Biochemist: The target is the ATP-binding protein of an ABC transporter from Bacillaceae, possibly just one domain of it. What is the site like?

Structural biologist: It is formed by helices, loops and a short strand, with both nonpolar and positively charged side chains. The binder is a nanobody, numbered sequentially along its chain. Every structure and outcome here is a computed estimate, with no measurement behind it.

Biochemist: The target sequence is: MITLKNISKVYKTKSTQFEAVQPTSITIQQGEIFGIIGFSGAGKSTLLRMINLIEPPTSGEVWFDGVELTDLKLKQLQQKRHEIGMIFQHFNLLLNKTVYGNIEFALKAAGVPKSERAERIHHILKVVELSDKVHHYPAQLSGGQKQRVAIARALVLNPKVLLCDEPTSALDPQTTENILEFLKSINEKLGVTLVIVTHEMEVVNTLCHRVAVMEKGAIQEELTLAQSPTATTSIGKLLIEHREKENRHKQYDIRLGGVIHV

The starting nanobody, our first parent, is: QVQLVESGGGLVQPGGSLRLSCAASGSISDILLMGWYRQAPGEQRESVASMDFDGDEEYADSVKGRFTISRDNAKNTVALQMNSLKPEDTAVYYCHAASLVFSGPFDYWGQGTQVTVSS

Structure prediction before any mutation:
Amino acid sequence: MITLKNISKVYKTKSTQFEAVQPTSITIQQGEIFGIIGFSGAGKSTLLRMINLIEPPTSGEVWFDGVELTDLKLKQLQQKRHEIGMIFQHFNLLLNKTVYGNIEFALKAAGVPKSERAERIHHILKVVELSDKVHHYPAQLSGGQKQRVAIARALVLNPKVLLCDEPTSALDPQTTENILEFLKSINEKLGVTLVIVTHEMEVVNTLCHRVAVMEKGAIQEELTLAQSPTATTSIGKLLIEHREKENRHKQYDIRLGGVIHV
Amino acid sequence: QVQLVESGGGLVQPGGSLRLSCAASGSISDILLMGWYRQAPGEQRESVASMDFDGDEEYADSVKGRFTISRDNAKNTVALQMNSLKPEDTAVYYCHAASLVFSGPFDYWGQGTQVTVSS
Repeated sequence: MITLKNISKVYKTKSTQFEAVQPTSITIQQGEIFGIIGFSGAGKSTLLRMINLIEPPTSGEVWFDGVELTDLKLKQLQQKRHEIGMIFQHFNLLLNKTVYGNIEFALKAAGVPKSERAERIHHILKVVELSDKVHHYPAQLSGGQKQRVAIARALVLNPKVLLCDEPTSALDPQTTENILEFLKSINEKLGVTLVIVTHEMEVVNTLCHRVAVMEKGAIQEELTLAQSPTATTSIGKLLIEHREKENRHKQYDIRLGGVIHV
Repeated sequence: QVQLVESGGGLVQPGGSLRLSCAASGSISDILLMGWYRQAPGEQRESVASMDFDGDEEYADSVKGRFTISRDNAKNTVALQMNSLKPEDTAVYYCHAASLVFSGPFDYWGQGTQVTVSS
């Protein structure tokens, strides 16, 4: 689905260069939930944004669905970008447009005829459970509701991939749990490939099939969580410890006939 | 990156006219919406007018019939013709551009230009 071949990103200032992402190669499978985890400044968001070319790589290649995006002319790239949705930590909603208007903007940019927009918008608002907010502005919404609007806007074009840049970091714990369950449902029911940047262990353990641990612009290890891997990084070890704690609670509940749930 | 350069602000008497202009430069291929916001002292920034790539125009109710937005897509410029100006139109006016990057807008803002309407 997604293949990164020796992609890198170097930022230059007047006096220095900063290699935000060292040459990196990864493959993300169709229908997979792939996580990228690491400390602040590790290069996670830069790597994610190179997948959709919002941050053009300094070198290397980005391949999507057998097509090299880094070799496309602008018009062809814009057409391919409709197949790749993205959501952000701080939502990036148009403040002067309603919920309807924010979602309609995506359909309009994709060339969807005006006669088809209302039905698609009302359908996706039903999916994200915001039908009663259709005429509201972002200032009238909770953080969780804002993120559901952003997800609806990303999904309304039926993308193959959803890129998630810290999708829950601005949300309280209960709202976080609700958004994570919704993202999992989208992957399971629609087969959408998810690529998620996060620093939160719960996000990875709840959603991700595979995770890359990133430090100082480089991927240090990749873990396939179903295989009970042994981690080598401090973050990877914390992730595996968190996962083992959850499994221990699950086994404990089974032995007690499901009396305790956490 | 997209950079926005504004011009045309100034002092004008009530009933007068001004024309604001804004040019976008840089990585501008994905700009789908251009327009104008304004902010008076102590107030929140509000949308004034916008135009998308198809020529669809939107105006705040307070400026309809007095302000006209125009856009030159080949030059990536937007202009705001402001007629019949009122003291209430006094504000800093900001050029705004939005690109749609993978179903999320990426907003760009100018530095602003002062418009003052007083006798």

What happens with F53I and D56E in CDR2?

Structural biologist: The pair is predicted to be harmless, ranking about level with the parent, which stays. The binder's Phe53 rests against the target's Lys108, while Ile53 finds no lasting partner. Glu56 forms a salt bridge with the target's Lys114 instead of Lys108, and the binder's Asp54 gains one with Arg117. Gains and losses may cancel.

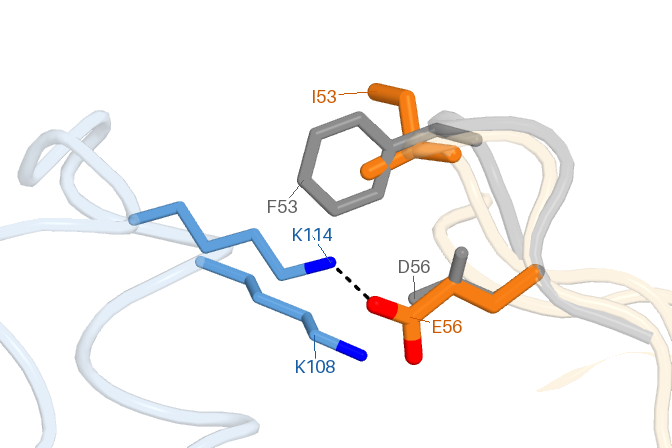
D56E and F53I near the target's Lys108 and Lys114, with the old binder laid onto the new pose, old side chains gray, new ones orange and target residues blue. Only one of the repeated predictions is pictured each time, with dashes for its possible hydrogen bonds; some don't hold up in repeat predictions, and the text doesn't count them.

Biochemist: What about A98V with F102W in CDR3?

Structural biologist: That variant ranks lower and is dropped. In the parent, Ala98 grazes the target's Leu94, and Phe102 lies against its Asn52 and Arg81. Both replacements are bulkier and might crowd the interface, but there is no reliable pose to check.

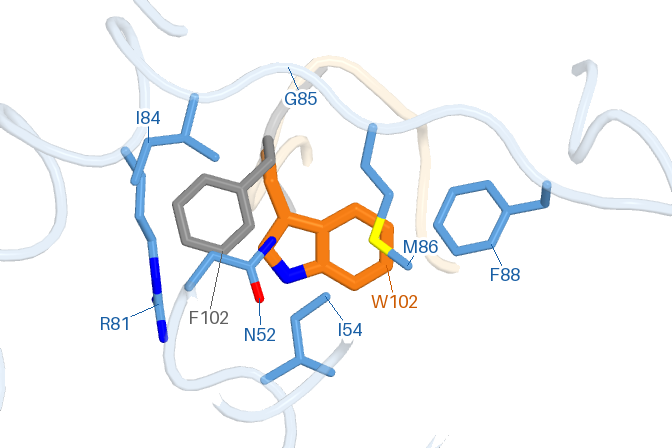
F102W with the target's Asn52, Ile54, Arg81 and Phe88.

Biochemist: And D30N in CDR1 with H96E in CDR3?

Structural biologist: They are predicted to be harmful, so the parent stands. Its Asp30 hydrogen-bonds to the target's Gln78, and its His96 brushes Leu94. A charge near that leucine could be costly, but the variant's placement is too uncertain to blame either mutation.

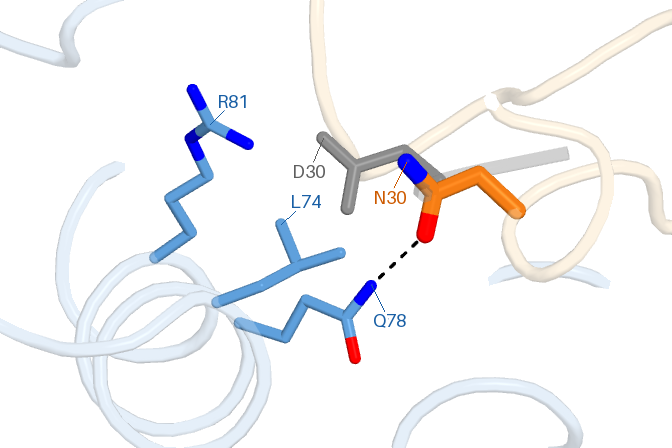
D30N with the target's Leu74, Gln78 and Arg81.

Biochemist: Suppose F53I comes with L100F in CDR3?

Structural biologist: This ranks higher and becomes the parent. Phe100 keeps leucine's contacts with the target's Phe105, Ala106 and Ala109, and also reaches Arg153. An aromatic ring plausibly covers this largely nonpolar patch better. Ile53 again lets go of Lys108, while the binder's Asp54 and Asp56 pair with Arg117 and Lys114, and its Ser103 loses Arg153 and Ala154. Neither mutation can take sole credit.

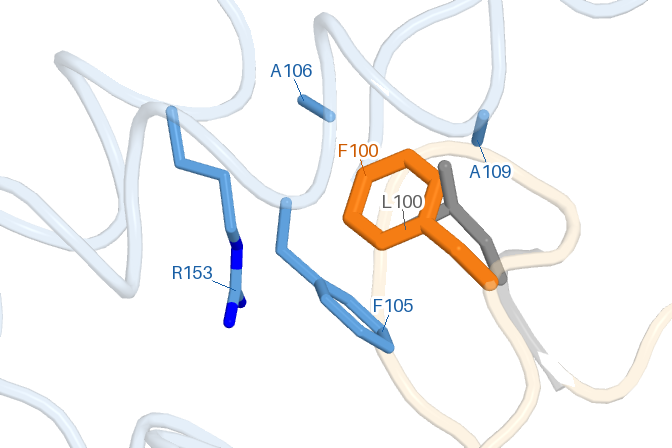
L100F with the target's Phe105, Ala106, Ala109 and Arg153.

Biochemist: How do L32V in CDR1 and P105V in CDR3 fare?

Structural biologist: Together they are predicted to be helpful, and both carry forward. Val32 meets the target's Phe105 and Ala109, as leucine does. The binder's Val105 stays against Leu94 and Phe105, gives up Arg153, and makes a backbone hydrogen bond to Asn92, perhaps through the amide hydrogen that proline lacks. The binder's Ser103 regains Arg153 and Ala154 but loses a hydrogen bond to the target's Ile84.

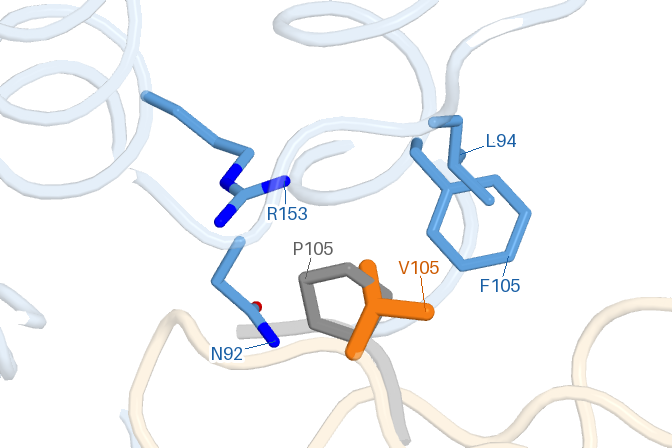
P105V with the target's Asn92, Leu94, Phe105 and Arg153.

Biochemist: What does the reversal V32L do alone?

Structural biologist: It ranks lower, so valine stays. Both residues touch the target's Phe105 and Ala109, so the contacts don't explain the difference. The shorter side chain may simply fit better.

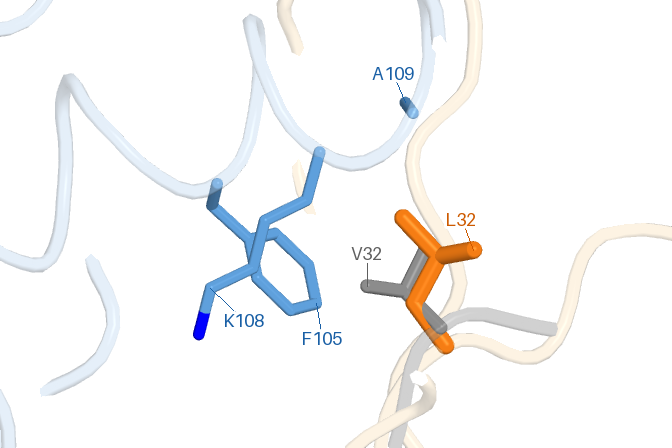
V32L with the target's Phe105, Lys108 and Ala109.

Biochemist: And D107E in CDR3?

Structural biologist: That mutation is predicted to be helpful, giving a new parent. Asp107 has no consistent partner, whereas Glu107 reaches the target's Leu94, presumably thanks to its extra methylene. The binder's Asp54 also no longer sits near the like-charged Glu104 of the target, though Ser103 loses its contact with Ala154.

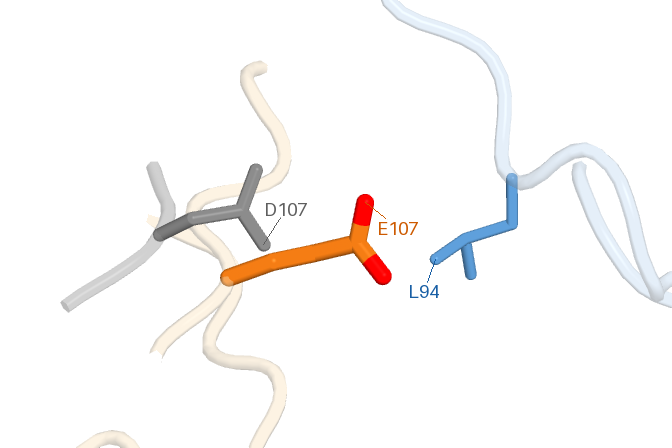
D107E with the target's Leu94.

Biochemist: What comes of D52S in CDR2 with S103D in CDR3?

Structural biologist: The ranking is essentially unchanged, and neither is kept. Ser52 replaces a salt bridge to the target's Lys108 with a hydrogen bond. The binder's Asp56 picks up that bridge but comes near the target's Glu104. Asp103 keeps serine's contacts with Gly85 and Met86, adding Ala154 and a hydrogen bond to the Met86 backbone. These exchanges seem to balance.

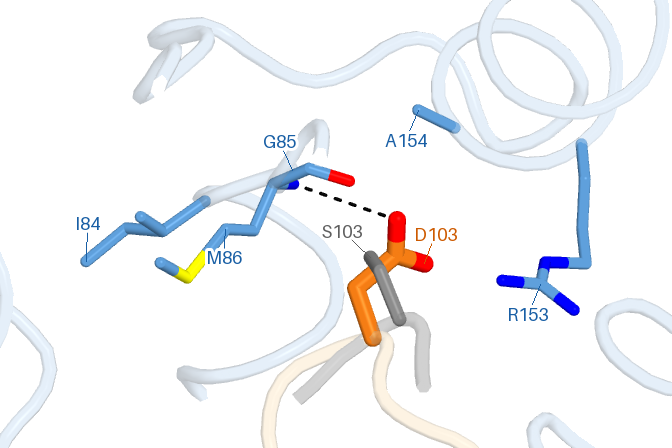
S103D with the target's Ile84, Gly85, Met86, Arg153 and Ala154.

Biochemist: How about S103F and G104F, side by side in CDR3?

Structural biologist: The variant ranks higher and takes over as parent. Where serine touches only the target's Gly85 and Met86, Phe103 also reaches His82, Ile84, Ala154 and Leu157. Gly104 merely skims the target's Phe88 and Asn92, while Phe104 settles against both. Burying more nonpolar surface probably matters, though the two rings' contributions can't be separated. The binder's framework Ser47 also gains a hydrogen bond to Asn96.

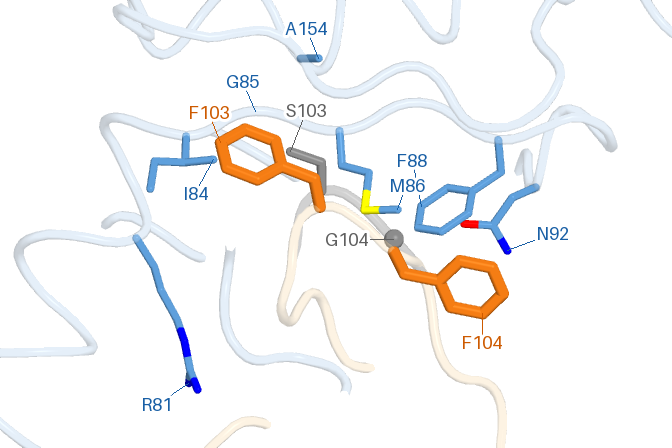
S103F and G104F with the target's Ile84, Gly85, Met86, Phe88, Asn92 and Ala154.

Biochemist: And V32W with S99R in CDR3?

Structural biologist: They are predicted to be very harmful and are discarded. Trp32 meets the same target residues as valine now does: Phe105, Lys108 and Ala109. Arg99 lacks even serine's faint contact with Phe105. The binder's Asp52 and Ile53 no longer nestle against Lys108, and Ser47 loses its hydrogen bond, suggesting that added bulk shifts the interface.

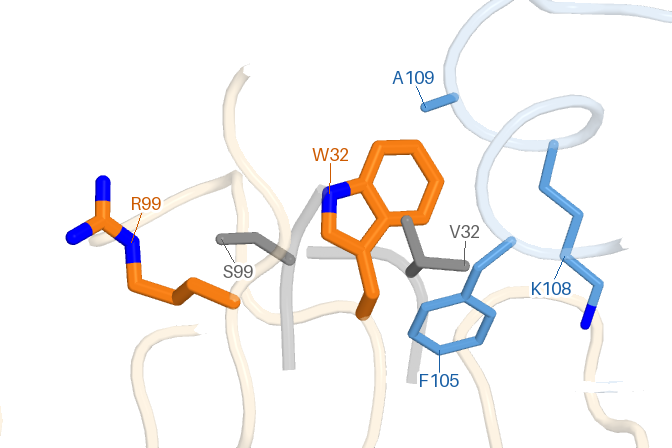
V32W and S99R with the target's Phe105, Lys108 and Ala109.

Biochemist: What about V32E by itself?

Structural biologist: It ranks lower, leaving the parent in place. Glu32 still touches the target's Phe105 and Ala109, but loses Lys108 rather than forming a salt bridge with it. The binder's Ser47, Asp52 and Ile53 suffer the same losses as with Trp32. Taken with leucine and tryptophan, this suggests a position suited to something small and nonpolar.

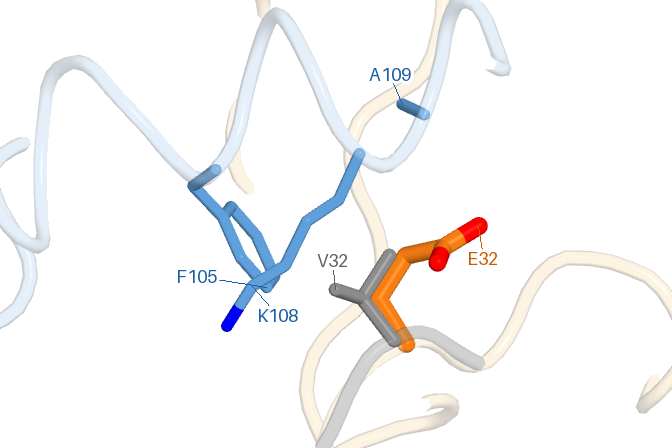
V32E with the target's Phe105, Lys108 and Ala109.

Biochemist: What happens with S99M and F102P?

Structural biologist: This variant ranks far lower and is set aside. Met99, like serine, hardly reaches the target's Phe105. Pro102 keeps the target's Ile54 and Arg81 but loses Leu53. Proline offers less surface and constrains the backbone, which could distort CDR3, although methionine may share the blame.

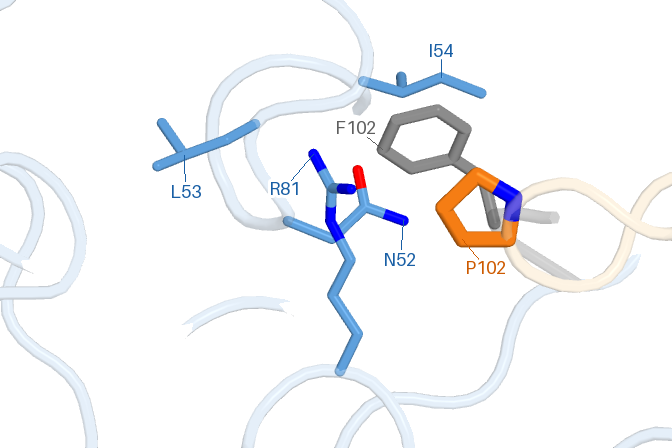
F102P with the target's Asn52, Leu53, Ile54 and Arg81.

Biochemist: And V105R?

Structural biologist: It is predicted to be strongly harmful, so valine remains. The binder's Val105 sits among the target's Asn92, Leu94 and Phe105. A long, positive side chain probably suits that spot poorly, especially with Arg153 nearby, but the variant yields no trustworthy pose to confirm this.

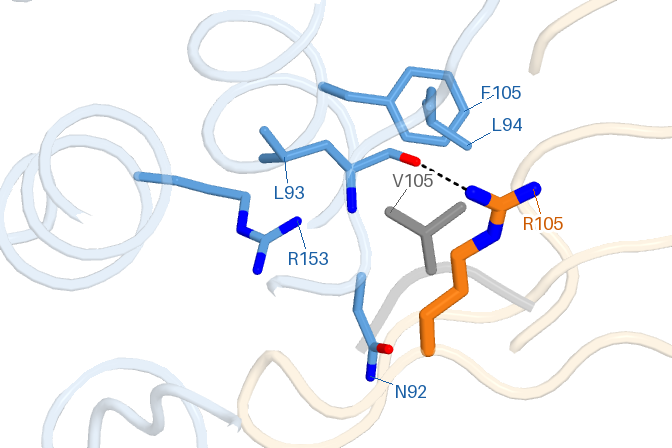
V105R with the target's Asn92, Leu93, Leu94, Phe105 and Arg153.

Biochemist: How does L33I in CDR1 fare with F100L?

Structural biologist: The pair ranks lower and is not kept. Ile33 retains the target's Phe105 but loses Lys97, Leu100 no longer reaches Arg153, and the binder's Ser47 loses its bond to Asn96. Either mutation could be responsible.

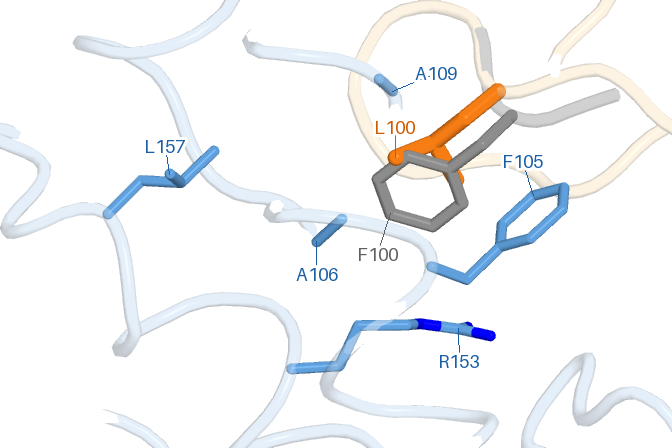
F100L with the target's Phe105, Ala106, Ala109, Arg153 and Leu157.

Biochemist: Which design is best overall?

Structural biologist: The one carrying L32V, F53I, L100F, S103F, G104F, P105V and D107E. It ranks far higher than the start, and its interface is predicted with confidence.

Its sequence is: QVQLVESGGGLVQPGGSLRLSCAASGSISDIVLMGWYRQAPGEQRESVASMDIDGDEEYADSVKGRFTISRDNAKNTVALQMNSLKPEDTAVYYCHAASFVFFFVFEYWGQGTQVTVSS

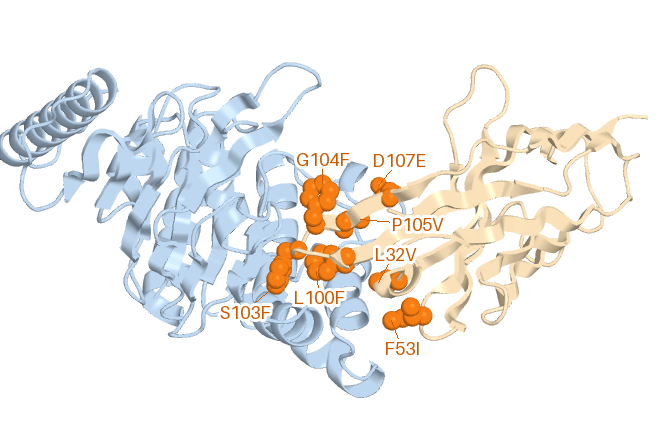
The whole final complex, with the target pale blue, the binder pale orange and side chains that differ from the start as orange spheres.

Biochemist: So what does this target want from a binder?

Structural biologist: The predictions favor an aromatic CDR3. The binder's Phe100 covers the target's helical patch around Phe105, Phe102 meets Leu53, Ile54 and Arg81, Phe103 lies between the strand and Leu157, and Phe104 meets Phe88. Several of these rings arrive alongside other mutations, so their individual worth is uncertain.

Around them, the predictions favor compact valines at binder positions 32 and 105, and Glu107 reaching the target's Leu94. The binder's acidic Asp52, Asp54, Asp56 and Glu58 pair with Lys108, Arg117, Lys114 and Lys97 respectively, with some apparent room for exchange. The predictions argue against larger or charged residues at binder position 32 and arginine at 105. Less certainly, since they appear only in paired mutations, they also disfavor long side chains at 99 and tryptophan or proline at 102.